Q: What chemical problem does this site on PrtN, the Pseudomonas pyocin activator protein, pose for an antibody Fv?

A: Its helices and loops mix basic and acidic side chains with nonpolar patches, so a binder must satisfy polar groups while displacing water. Every structure and every effect on binding here comes from computation, not measurement.

Q: The target is: MKTAFILMAQYDGLAVIPLGRVCADYFPHLSPTKMKIKIACGEIRLPLIAMERSQKSSRGVHVADLAEYIDARRAEAQKGM

The starting Fv, numbered sequentially along each chain, is: VH: QVQLVQSGGGLVKPGGSLRLSCAASGFTFKNYFMSWIRQAPGKGLEWVSDIYSPNGKKEYADFVKGRLTISRDNVKNSMYLHMNSLRVEDTAVYYCARDDSTEEVWGQGTLVTVSA VL: EIVMTQSPGTLSLSPGETATLSCRASQMVDEYDLAWYQQRRGQAPRLLIYGASRRATDTPDRFRGSGSGTDFILTISRLEPEDFAVYYCQYDSDTTKTFGQGTKLEIK

Predicted structure:
């Protein structure tokens, strides 16, 4: 089963998932603010999408990029087997 | 076990300086955001400062006005609050905290008293 | 600057009752950055709720957070003696953190 298919089912086909929902579902120890910092410093390789150019623009994650991230973490775990 | 142990508080005259220390154990210190929060006697909680990377951006409350500086040493698993030009209104219990949305850990608090 | 205003200032109830504590933001906020803390007398604060509605580790399920936008509620069902404490809401913005002024829950 492809990860992107699972995520589409979870998010009712939403293409860009609000960062707060991504954190709550997949990074529960991180608030959106802390998630932005970890992404900016390169620790979490997950592209953020701003729907507007303003600093107050809400951030989101494209479902395909989240799927790639999950698959990369899974591959890393399997390599230690 | 996860633990934050604080030290370095005390009585100081206005204009003086102190360094508060927060020693961490039981977790991978470098992976966590750390915070200082203070509470004046009989008052509510007030955020002071945050740090993630030793050399990265640090955040401070507006009342700090460059007088308080946060730092961390990931080799010693310790965080510090360098306090300068202290004022009577800085009198408070200062808490260090591991900032984690699901499981925060707080130090026991360190009293700083600024009095002539 | 975002101000978090809590009400009531003091709430007097008996064990077994249900407490409802309010937290209002001065402007729209991201609920995923909203938290609730408990502070018992003589103790450090303890995180109860994060993301407006999610219980932190070891938070009893009688604690329920809700709300979005500007209005947030902490509900404590079936009050136990240890629940009589001060409660703070807290918002984590991109540059600052702001606590509400607190609500004291005291035994009637």
């Amino acid at each position: 089963m492809k990860t992107a298919f699972i995520l589409m089912a979870q998010y009712d086909g939403l293409a860009v998932i609000p960062l707060g929902r991504v954190c709550a579902d997949y990074f529960p120890h991180l608030s959106p603010t802390k998630m932005k910092i970890k992404i900016a410093c390169g620790e979490i390789r997950l592209p953020l999408i701003a729907m507007e150019r303003s600093q107050k623009s809400s951030r989101g994650v494209h479902v395909a990029d989240l799927a790639e991230y999950i698959d990369a973490r899974r591959a890393e775990a399997q390599k230690g087997m | 076990q996860v633990q934050l142990v604080q030290s370095g508080g005390g009585l100081v005259k206005p204009g003086g300086s102190l360094r508060l220390s927060c020693a961490a154990s039981g977790f991978t210190f470098k992976n966590y955001f750390m915070s200082w929060i203070r509470q004046a006697p009989g008052k509510g909680l007030e955020w002071v400062s945050d740090i993630y990377s030793p050399n990265g951006k640090k955040e401070y409350a507006d009342f700090v006005k460059g007088r308080l500086t946060i730092s961390r040493d990931n080799v010693k698993n310790s965080m510090y609050l360098h306090m300068n030009s202290l004022r009577v209104e800085d009198t408070a219990v200062y808490y260090c905290a591991r900032d984690d949305s699901t499981e925060e850990v707080w130090g026991q608090g360190t009293l700083v008293t600024v009095s002539a | 600057e975002i101000v978090m205003t809590q009400s009531p200032g003091t709430l007097s109830l008996s064990p077994g009752e249900t407490a409802t504590l309010s937290c209002r933001a001065s402007q729209m906020v991201d609920e995923y950055d909203l938290a609730w803390y408990q502070q018992r007398r003589g103790q450090a604060p303890r995180l109860l709720i994060y993301g407006a509605s999610r219980r932190a580790t070891d938070t009893p399920d009688r604690f329920r957070g809700s709300g979005s936008g500007t209005d947030f509620i902490l509900t404590i069902s079936r009050l136990e003696p240890e629940d009589f404490a001060v409660y703070y809401c807290q918002y984590d913005s991109d540059t600052t953190k702001t606590f509400g002024q607190g609500t004291k829950l005291e035994i009637k």

Is VH F33L with VL Y50F an upgrade for binding?

A: No, it is a large predicted downgrade. VH F33 lies against target K34, I37 and K38, while VL Y50 grazes P28. The candidate has no reliable pose. Leucine may cover that patch less well than a ring, but the two changes cannot be separated.

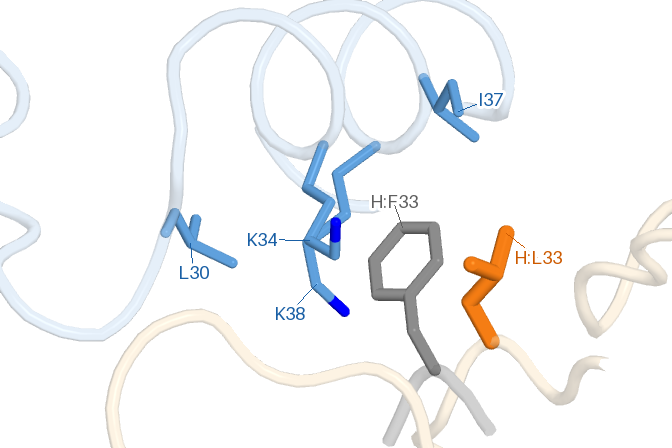
VH F33L near target K34, I37 and K38, with the old side chain gray, the new one orange and the target blue. Each close-up shows one of several predicted models, with close polar atoms joined by dashes; the description keeps to bonds found in a majority of the models.

Q: VH D99E with VH S101R: keep or toss?

A: Keep; predicted binding improves greatly, and this becomes the incumbent. In CDR-H3, E99 preserves the salt bridge to target K34. R101 retains serine's backbone pairing with H29 and trades a hydrogen bond to the S31 backbone for bonds to the P28 and L30 backbones, also packing on L30 and S31. Arginine's reach and multiple donors plausibly suit this loop, though the credit belongs to the pair.

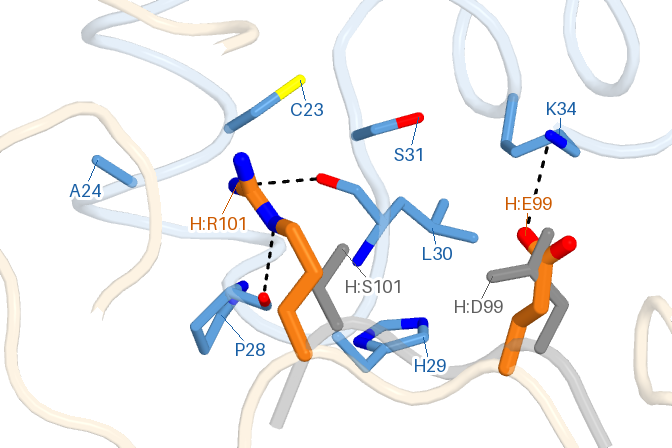
VH S101R and D99E beside target P28, H29, L30, S31 and K34.

Q: What does VH D100Y do to affinity?

A: It reduces predicted affinity sharply. Either side chain rests on target H29, but neighboring VH R101 loses its bond to the P28 backbone. The bulky ring may disturb CDR-H3 without earning a new contact.

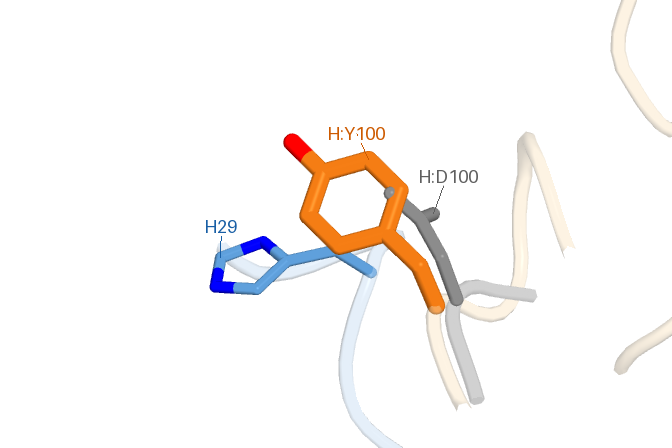
VH D100Y beside target H29.

Q: Would swapping the incumbent for VH F33Q plus VH T102Y improve our hit?

A: No, a major setback is predicted. The incumbent sets F33 against target K34, I37 and K38, and T102 against P28; the candidate cannot be placed with confidence. Lost aromatic packing or crowding near P28 could be responsible.

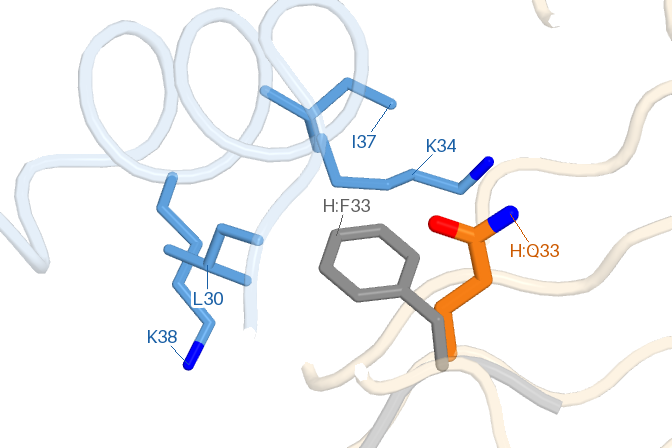
VH F33Q, laid onto the earlier design's pose, near target K34, I37 and K38.

Q: Does VL Y32G bind less or more avidly than the incumbent?

A: Less avidly, by prediction. This CDR-L1 tyrosine covers target G20 and R21, whereas glycine only brushes G20 and P32. Hydrogen bonds to target T33 appear from VL D33 and D92 as one from VL S93 disappears, apparently too little to repay the missing ring.

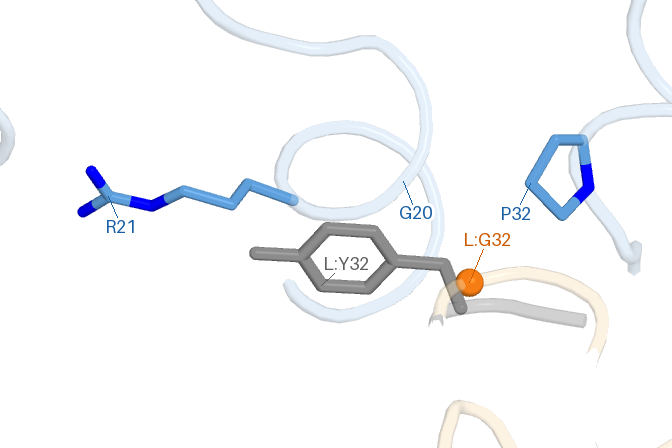
VL Y32G near target G20, R21 and P32.

Q: Is VH E99G with VH D100S an upgrade?

A: No, it is a steep computed downgrade, with no dependable pose. The changes remove the acid paired with target K34 and alter the residue touching H29. Lost charge and a floppier CDR-H3 are both plausible causes.

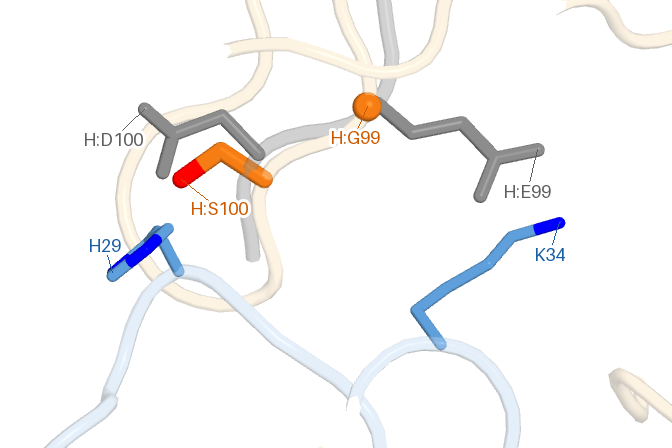
VH D100S and E99G near target H29 and K34.

Q: VL S93T: keep or toss?

A: Either; predicted binding is about the same, so the incumbent stays. This CDR-L3 residue bonds to target T33 through its backbone, which threonine does equally.

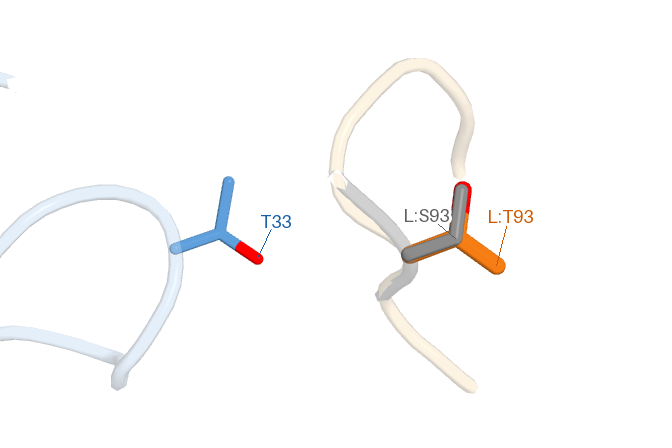
VL S93T beside target T33.

Q: What do VH N31D and VH R101K together do to affinity?

A: They cut predicted affinity heavily. VH position 31, in CDR-H1, just skims target K38 either way. K101 keeps the contacts with H29 but loses the backbone bonds to P28 and L30 and the packing on L30 and S31. That suggests arginine's guanidinium matters beyond its charge, although N31D may contribute.

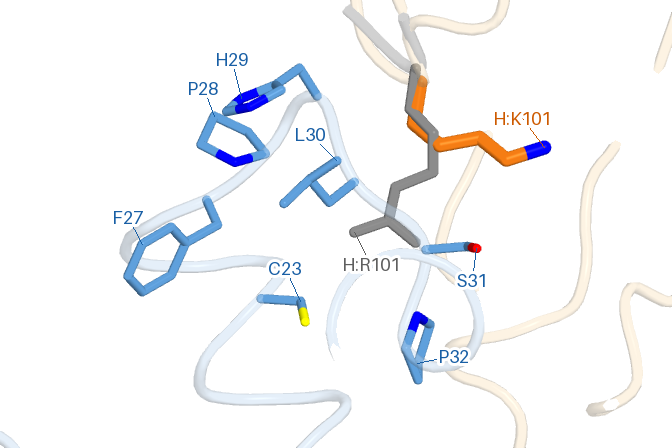
VH R101K along the target loop around P28, H29, L30 and S31.

Q: Would swapping in VL D92H improve our hit?

A: No, the predicted move is lateral, and the incumbent stands. In CDR-L3, histidine keeps the hydrogen bond to target S31, gives up the K34 salt bridge and adds packing on T33. Loss and gain may cancel.

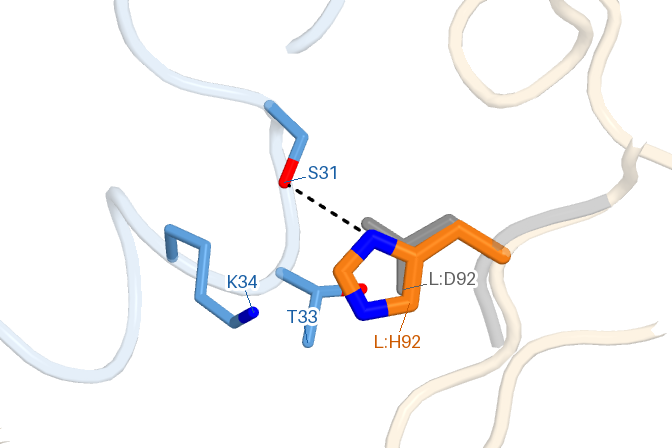
VL D92H near target S31, T33 and K34.

Q: Does VL D33E bind less or more avidly?

A: More avidly in the prediction, making it the incumbent. Still packed on target P32, this CDR-L1 acid now hydrogen-bonds to both the backbone and side chain of T33, and VL Y32 also settles against P32. The extra methylene probably brings the carboxylate within reach.

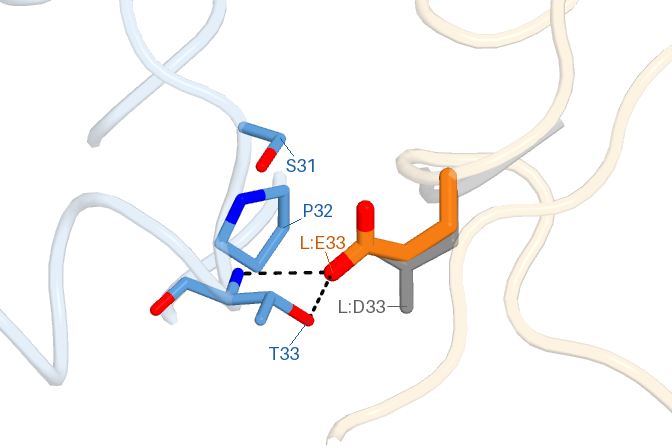
VL D33E near target S31, P32 and T33.

Q: Is VH Y52H an upgrade?

A: No, it is a sideways move in predicted binding and is not carried forward. Histidine in CDR-H2 retains tyrosine's hydrogen bond and packing with target E43 but loses K38. New contacts from VH F33 to L30 and VH K57 to I37 may compensate.

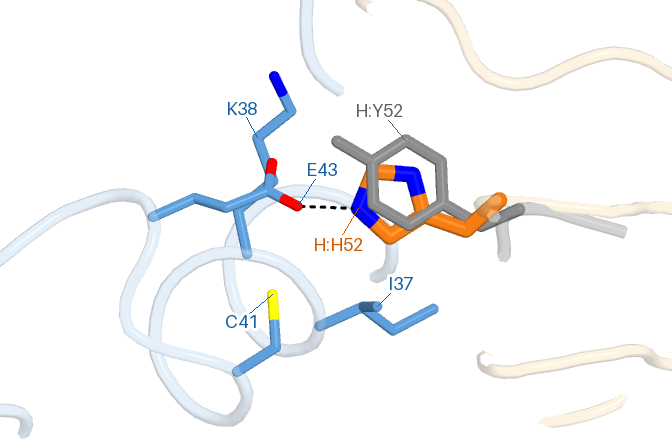
VH Y52H near target I37, K38 and E43.

Q: VL S93L: keep or toss?

A: Either; computed binding hardly moves, so serine stays. Leucine makes no lasting target contact, and both the backbone bond to T33 and VL D94's salt bridge to K36 vanish. Those contacts seem dispensable.

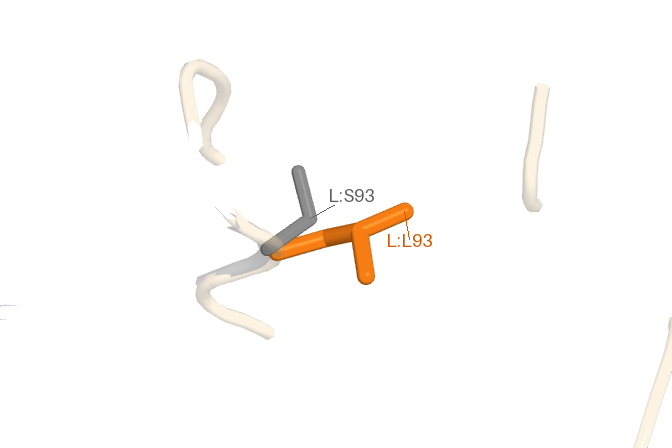
VL S93L, with no target residue close enough to be drawn.

Q: What does VL D92E do to affinity?

A: It raises predicted affinity, and the candidate becomes the incumbent. Glutamate keeps the bond to target S31 and the K34 salt bridge while adding packing on T33. It seems to gain what histidine offers without surrendering the charge.

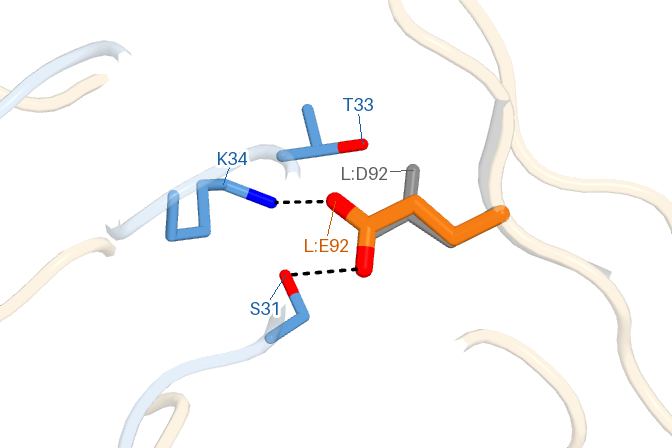
VL D92E near target S31, T33 and K34.

Q: Would swapping in VL D94T improve our hit?

A: No, predicted binding stays level, and the incumbent remains. The CDR-L3 salt bridge to target K36 gives way to a faint touch on T33, again suggesting that this charge pair adds little.

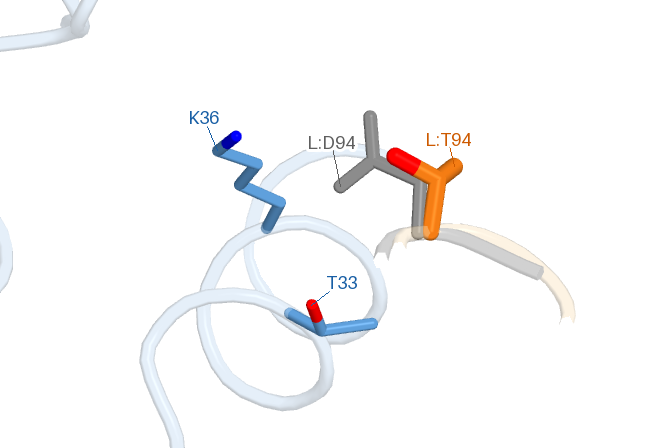
VL D94T near target T33 and K36.

Q: Does VH F33E with VL R54Y bind less or more avidly?

A: Less avidly, as modelled, so it is dropped. VH E33 still touches target K34 and forms a salt bridge with K38, but loses I37. VL Y54, in CDR-L2, stays on A24 without arginine's bond to that backbone or its D25 salt bridge. VH Y52 shifts from K38 and E43 to K34 and I37, and VH P54 meets C41. The new contacts apparently fall short, but neither change can be blamed alone.

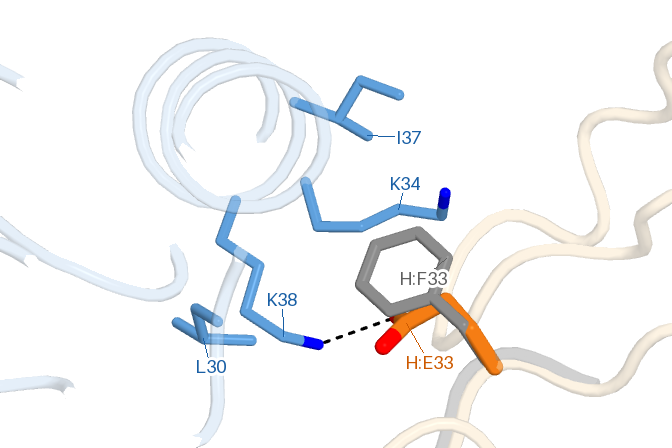
VH F33E near target K34, I37 and K38.

Q: Which design is best overall?

A: The one carrying VH D99E, VH S101R, VL D33E and VL D92E. Its interface is confidently modelled, and its predicted binding far exceeds that of the start.

Its sequence is: VH: QVQLVQSGGGLVKPGGSLRLSCAASGFTFKNYFMSWIRQAPGKGLEWVSDIYSPNGKKEYADFVKGRLTISRDNVKNSMYLHMNSLRVEDTAVYYCAREDRTEEVWGQGTLVTVSA VL: EIVMTQSPGTLSLSPGETATLSCRASQMVDEYELAWYQQRRGQAPRLLIYGASRRATDTPDRFRGSGSGTDFILTISRLEPEDFAVYYCQYESDTTKTFGQGTKLEIK

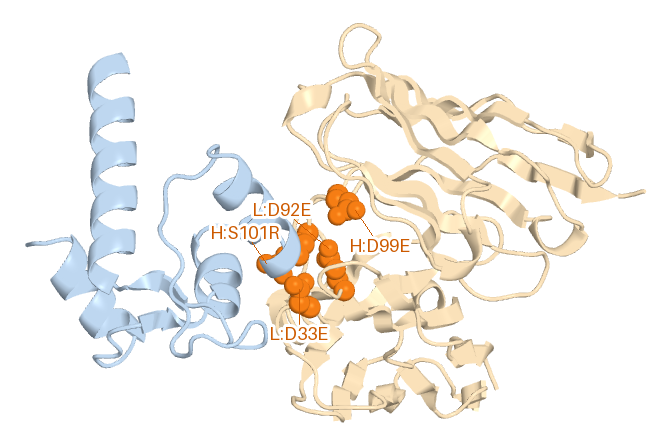
The final complex, with the target pale blue, the binder pale orange and side chains that differ from the start as orange spheres.

Q: What does this target want from a binder?

A: The predictions favor acids around target K34, supplied by VH D50, VH E99 and VL E92, and glutamate's reach at VL 33 for bonding to T33. They favor arginine at VH 101 for the backbone of the P28 to L30 loop, and a ring at VL 32 over G20, R21 and P32. VH F33, on K34, I37 and K38, and VL R54, paired with D25, look worth retaining, though both are tested only alongside other changes.

VL 93 and 94 tolerate the substitutions tried, and VH 52 accepts histidine, which still bonds to E43. The predictions argue against a bulky ring at VH 100, glycine at VL 32, removing the VH 99 and 100 acids together, and assuming that lysine can stand in for arginine at VH 101.